# Editing a minibinder against a DUF4177 protein

The target is a DUF4177 domain-containing protein from a Flavobacteriales bacterium.

Target sequence: MKKLLFLLFIALGPMVSAQTLHDFATVEFSPAIRKLGVFSSAMPSKVVDLKVVHMDKSQMDILSFFQEVQDMEKLGWEVTSQDVVSLDKGVHMYVWSMRKPKP

Starting binder sequence: MKSRNRIMLFFFRVGGNKVRVQIFQYNPESNEVEQVKADKAGVYDVNDEEAYEEVLSILEEFQKEFGISEKVFRQYEEQLKKFWDYYRKQ

Structure prediction before any mutation:
Amino acid sequence: MKKLLFLLFIALGPMVSAQTLHDFATVEFSPAIRKLGVFSSAMPSKVVDLKVVHMDKSQMDILSFFQEVQDMEKLGWEVTSQDVVSLDKGVHMYVWSMRKPKP
Amino acid sequence: MKSRNRIMLFFFRVGGNKVRVQIFQYNPESNEVEQVKADKAGVYDVNDEEAYEEVLSILEEFQKEFGISEKVFRQYEEQLKKFWDYYRKQ
Repeated sequence: MKKLLFLLFIALGPMVSAQTLHDFATVEFSPAIRKLGVFSSAMPSKVVDLKVVHMDKSQMDILSFFQEVQDMEKLGWEVTSQDVVSLDKGVHMYVWSMRKPKP
Repeated sequence: MKSRNRIMLFFFRVGGNKVRVQIFQYNPESNEVEQVKADKAGVYDVNDEEAYEEVLSILEEFQKEFGISEKVFRQYEEQLKKFWDYYRKQ
């Protein structure tokens, strides 16, 4: 009797677990070509041409990227991974994944 | 609740097997980006294993100083390896 009830409770535990659904987004940043992209099925996707603010192009482009991520975090998005993809001619694309719990 | 101090590694070739490594830090409270460890950032030979270890040690110092979680640190370490391998193949 006690062993059967224990096994039943173990078997029922996973069945009552809540699953959190999320929306997903990717923020893509390519400083060498001055592109910033936000792609998501939960919000309009956009691609922004970044302006040159300083002759040191790497520093200027980086602020715009971090500001976009922070703005999304203020809307409830969370960074889940920080990746980079290298392309030809020294072009690197930072690809950050973000998620937001569904209501 | 959010990560407070994030970094971005930036690499570009300066000639031959040499790359310049820059580490930028974003401060979400001030909304500013600054180059950090600039006295240790510089030009590295991607064929020099000691140079790789030196850049990795800079990241490890950063991890300790700012309490960066192991999960986030591994993402930065993976980026370092990807950049290093990319420039070694050129």

All structures and binding effects described here are computed predictions, and none has been measured.

## 1. Y26N

Y26N in the starting binder is predicted to weaken binding severely. The tyrosine, on binder strand 2, lies against target L63, F66 and Q70 and hydrogen-bonds to Q70. Asparagine is probably too short and polar to cover that helical surface, and no reliable complex emerges. The starting binder stays.

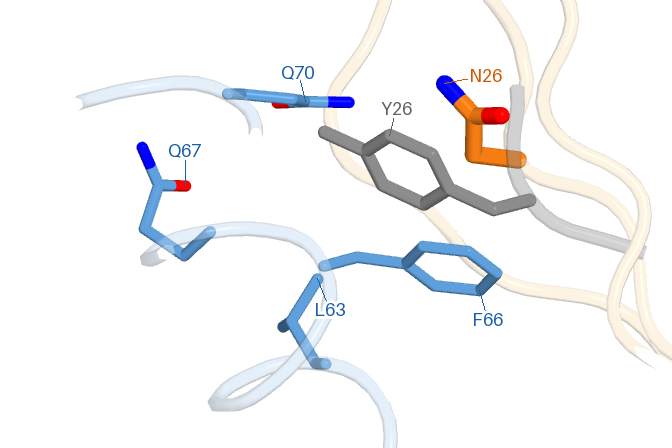
Y26N near target L63, F66 and Q70, with the old side chain gray, the new one orange and target residues blue. Throughout, dashed lines are the polar contacts of just the one model drawn; the text counts only contacts that most of the models share.

## 2. Q75Y and Y86F

Together, Q75Y and Y86F are predicted to weaken binding sharply. Both sit on binder helix 2, where Q75 hydrogen-bonds to the backbone of target Q82, and Y86 to that of target L87 and G90. Phenylalanine lacks tyrosine's hydroxyl, and a ring poorly mimics glutamine's amide. Either could matter, but the placement is too uncertain to tell. Neither is kept.

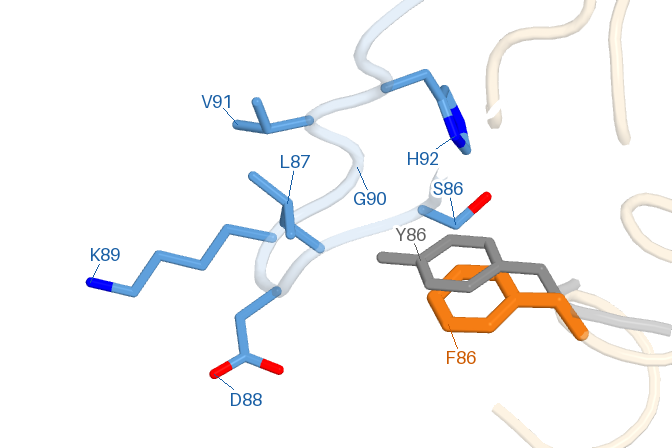
Y86F near target S86, L87, G90 and H92.

## 3. I7Y

I7Y is predicted to strengthen binding. Either residue at this strand 1 position only grazes target F66 and W96, so the benefit looks indirect. The binder shifts: its F10 now meets target F29 and I62, and its F11 forms a backbone hydrogen bond with target H92, although binder M8 loses target F29 and F66. This becomes the best design so far.

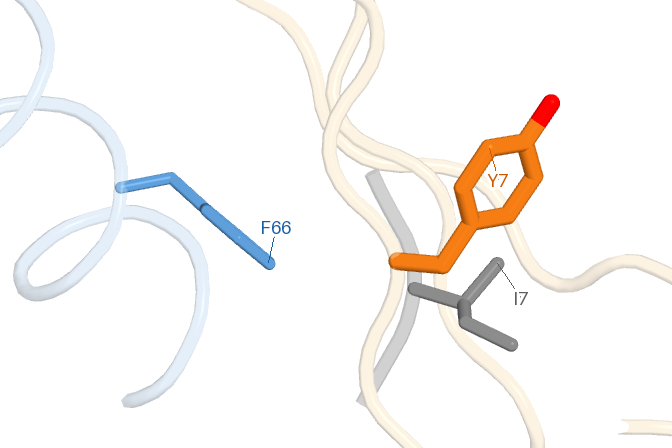
I7Y beside target F66.

## 4. E32D and K82R

With E32D and K82R, predicted binding is essentially unchanged. Before and after, binder position 32 only brushes target L63, and position 82 brushes target S86. Both edits preserve charge at the fringe of the interface, which may explain the tolerance. They are not carried forward.

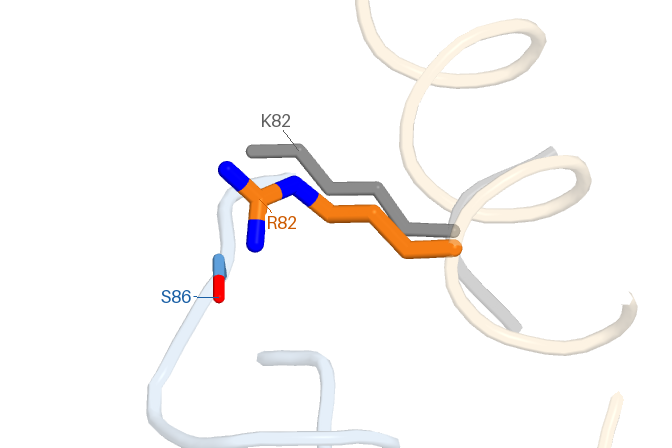
K82R beside target S86.

## 5. Q75F

On its own, Q75F is predicted to weaken binding greatly. In the best design so far, Q75 rests on target D83 and V84 and hydrogen-bonds to D83 and the V84 backbone. Phenylalanine keeps only the packing against D83. This stretch of target strand seems to need a polar partner, so glutamine stays.

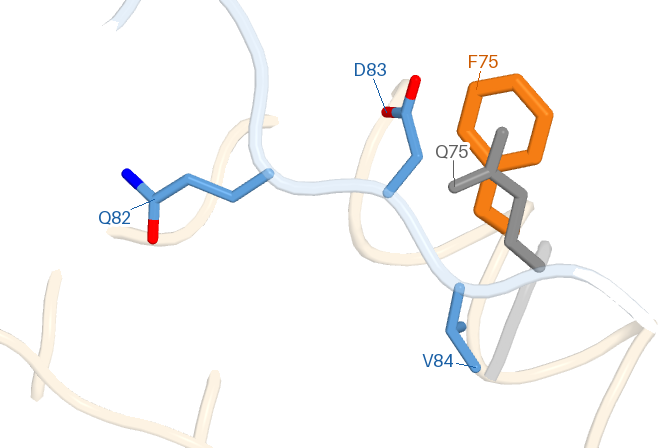
Q75F near target Q82, D83 and V84.

## 6. R6Q and Q75F

Combining R6Q with Q75F is also predicted to weaken binding greatly. R6, on strand 1, contacts target F66, V79 and W96 and forms a salt bridge with target E73, which neutral glutamine cannot do. The model finds no dependable arrangement. Since Q75F is costly alone, the effect of R6Q remains unknown, and both are dropped.

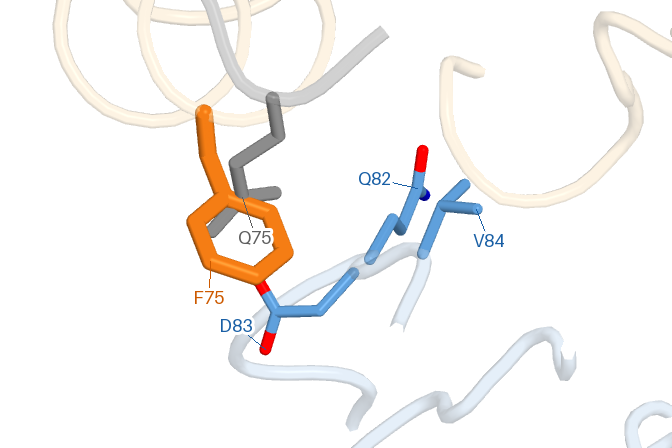
Q75F alongside target Q82, D83 and V84.

## 7. V33M and Y76G

V33M with Y76G is predicted to weaken binding drastically. V33, on strand 3, nestles against target I62, L63 and F66, while Y76, on helix 2, covers target V84 and Y94. Methionine may fit poorly, and glycine both removes a ring and tends to destabilize helices. Without a trustworthy complex, these explanations stay tentative. Both edits are discarded.

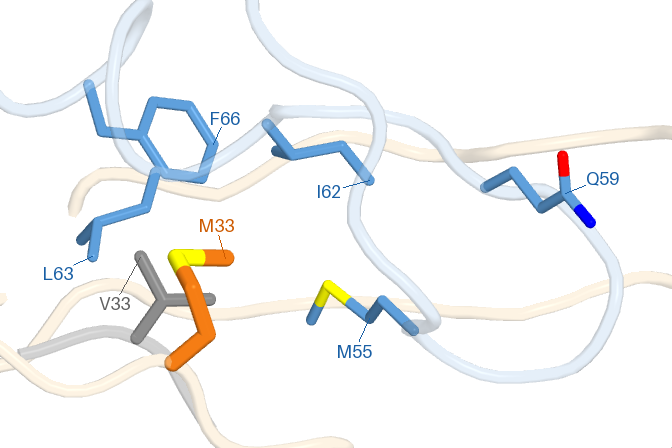
V33M near target Q59, I62, L63 and F66.

## 8. R6E and E32R

The charge reversals R6E and E32R are predicted to weaken binding by a wide margin. R6E puts a negative charge where arginine pairs with target E73, so repulsion is plausible, whereas binder E32 hardly reaches target L63. R6E is the likelier cause, but it is not tested alone and the binder's position is unresolved. Neither is retained.

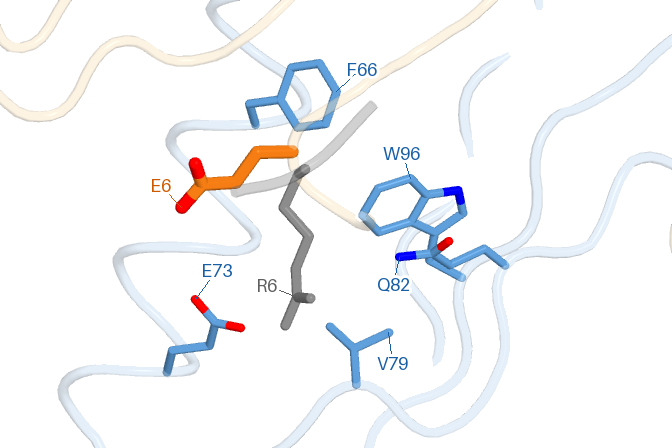
R6E near target F66, E73, V79 and W96.

## 9. M1G

M1G leaves predicted binding about where it was. Neither methionine nor glycine at the binder's N-terminus makes lasting contact with the target, so there is little to gain or lose. Methionine stays.

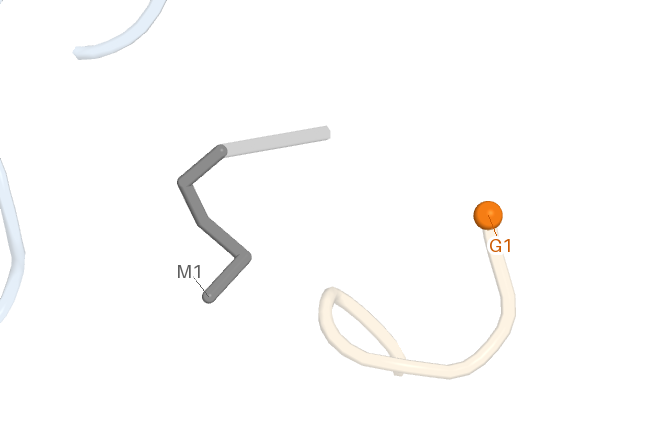
M1G, with no target residue close enough to show.

## 10. R20E and V33T

R20E plus V33T is predicted to weaken binding heavily. R20, on strand 2, has no consistent target partner. Threonine resembles valine in shape but would bring a hydroxyl to the hydrophobic patch of target I62, L63 and F66. That mismatch or the charge reversal could be responsible, as no convincing complex forms to distinguish them. Both are set aside.

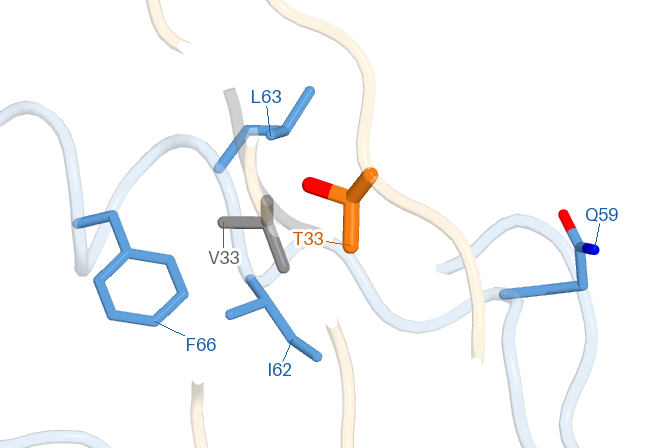
V33T near target I62, L63 and F66.

## 11. E34A

E34A is predicted to weaken binding. Neither residue at this strand 3 position holds a steady target contact, so local contacts do not explain the result. The binder does shift, giving up the F10 packing and F11 backbone bond that arrived with I7Y. Glutamate is retained.

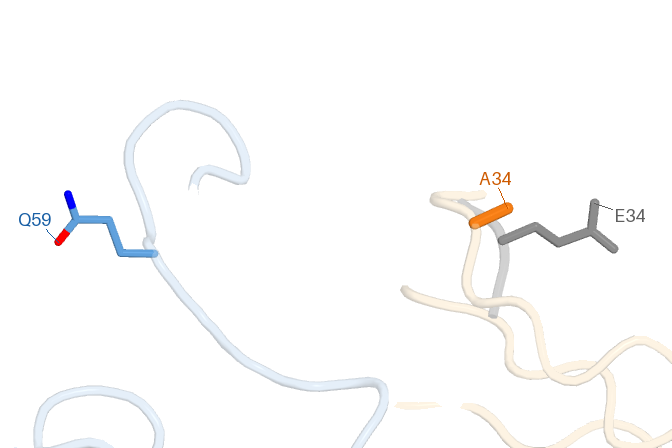
E34A near target Q59.

## 12. V72L and Q79M

On helix 2, V72L and Q79M together are predicted to strengthen binding. Leucine settles against target Q82 and D83, which the shorter valine only skims. Methionine keeps glutamine's contact with target V84, trades packing on target V85 and S86 for H92, and has a backbone hydrogen bond with S86. Better nonpolar coverage of the target's sheet may be the reason, though neither edit can take sole credit. Both join I7Y in the best design so far.

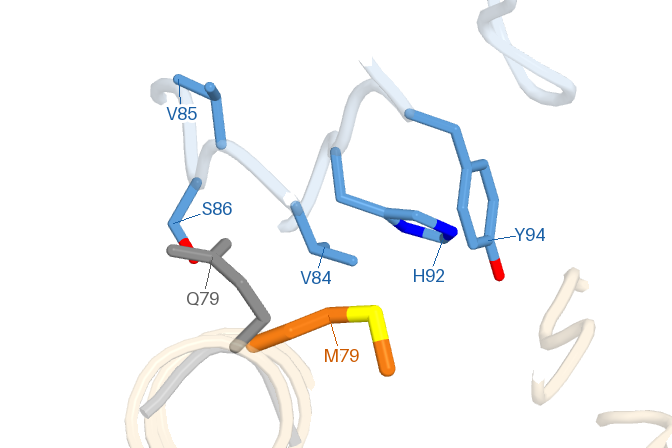
Q79M near target V84, S86 and H92.

## 13. F12M and Y26R

The pair F12M and Y26R is predicted to weaken binding substantially. On strand 1, F12 rests on target P31, a contact methionine loses. Arginine at 26 still touches target F66 and Q70, but hydrogen-bonds to Q70 where tyrosine now bonds to target E73. The binder also shifts, pulling its R6 off target V79 and W96. Flexible chains may be poor substitutes for these flat rings, and both rings stay.

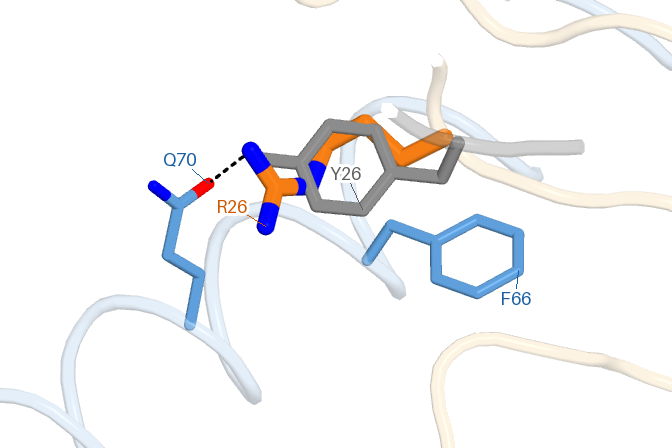
Y26R beside target F66 and Q70.

## 14. F24Q and L72M

F24Q with L72M is predicted to weaken binding. On strand 2, F24 spans target I62 and F66, while glutamine reaches only I62. Methionine at 72 keeps target Q82 but loses D83. Each edit gives up some packing, so either may contribute. Neither is adopted.

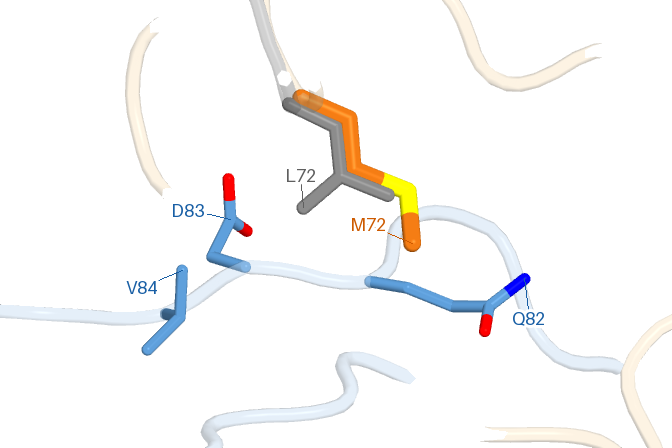
L72M near target Q82, D83 and V84.

## 15. R20Y and Y86D

A large weakening of binding is predicted for R20Y with Y86D. Tyrosine at 20 leans on target K57, which arginine scarcely touches. Aspartate at 86 hydrogen-bonds to the backbone of target G90 but gives up the ring's packing on target K89 and G90. The binder moves, and its M8 loses target I62 and W96. The new contacts apparently cannot repay those losses, and both edits are dropped.

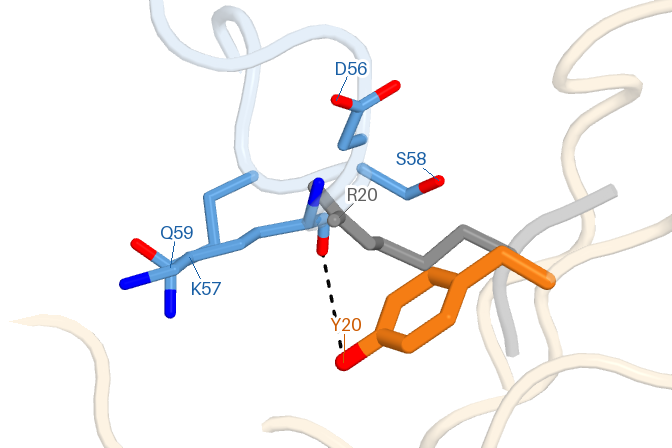
R20Y near target K57 and Q59.

## 16. M8L and E78K

M8L and E78K are jointly predicted to weaken binding. M8, on strand 1, reaches among target I62, F65, F66, Y94 and W96. Branched leucine misses I62 and W96, suggesting that methionine's reach suits this hydrophobic cluster. Lysine at 78 also loosens helix 2's contact with target S86, so the cause may be shared. Neither is kept.

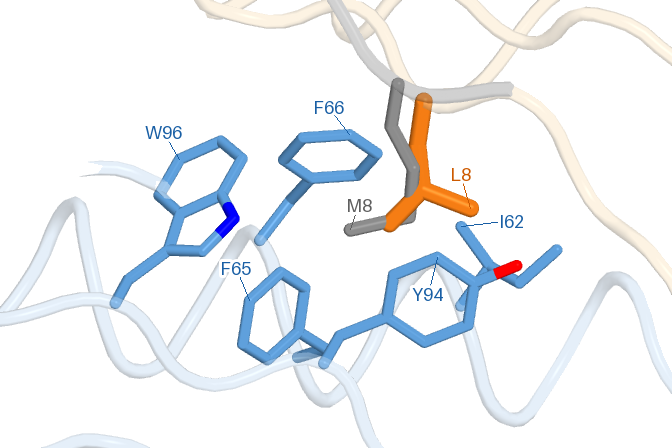
M8L among target I62, F65, F66, Y94 and W96.

## 17. K2P and N31Q

K2P alongside N31Q is predicted to strengthen binding. Binder loop position 2 makes no stable target contact with either residue. On strand 3, N31 simply rests against target Q70, whereas the longer glutamine reaches target K74 too and forms hydrogen bonds with Q70 that involve backbone atoms. N31Q offers the more visible explanation, although proline could help indirectly. Both enter the best design so far.

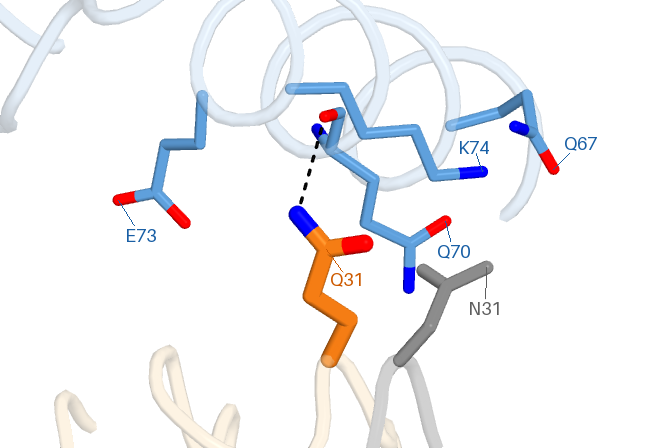
N31Q near target Q70, E73 and K74.

## 18. Q75L

Q75L is predicted to weaken binding. Like phenylalanine, leucine touches target D83 but cannot supply glutamine's hydrogen bonds to D83 and the V84 backbone. The salt bridge between binder K71 and target D83 disappears too. Losing polar contacts plausibly explains both results, so Q75 stays.

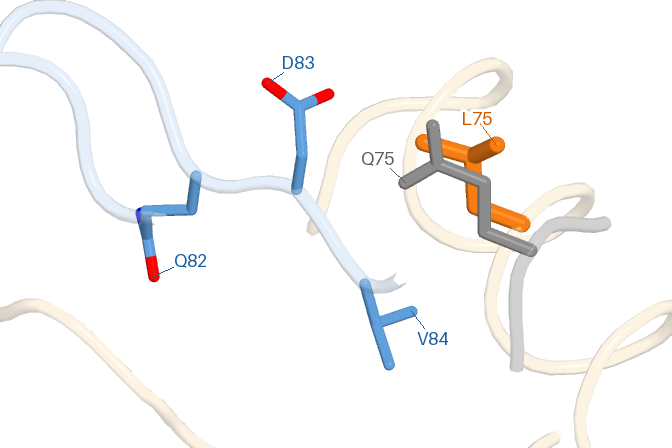
Q75L near target Q82, D83 and V84.

The overall best is design 17, which carries K2P, I7Y, N31Q, V72L and Q79M and is predicted to bind much more strongly than the starting binder.

Final binder sequence: MPSRNRYMLFFFRVGGNKVRVQIFQYNPESQEVEQVKADKAGVYDVNDEEAYEEVLSILEEFQKEFGISEKLFRQYEEMLKKFWDYYRKQ

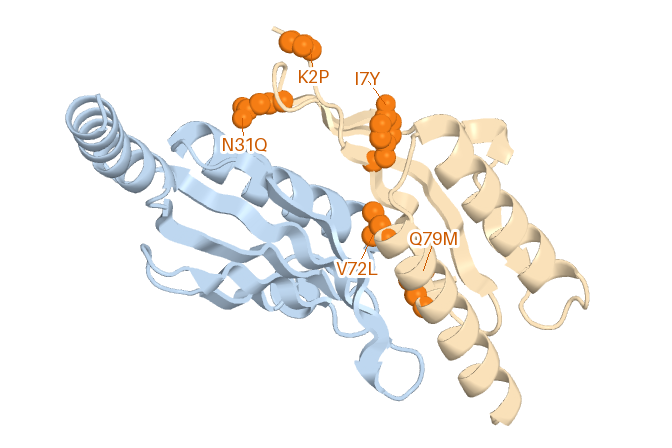
The final complex, with the target pale blue, the binder pale orange and side chains that differ from the start as orange spheres.

The predictions favor a binder that pairs backbone to backbone with target H92 and Y94, here through L9 and F11, and covers the hydrophobic surface around target I62, F66 and W96. That means a long, flexible nonpolar residue at binder position 8, aromatic rings at 10, 12, 24 and 26, and valine at 33. Along the target's sheet, they favor nonpolar residues at 72 and 79 and tyrosines at 76 and 86. Polar contacts come from R6, the Y26 hydroxyl, Q31 against target Q70, and K71 and Q75 against target D83.

The clearest things to avoid, each supported by single edits, are a hydrophobic residue at 75, a small polar one at 26, and alanine at 34 despite its lack of direct contact. Paired edits also argue, less firmly, against an acid at 6 and against removing interface rings.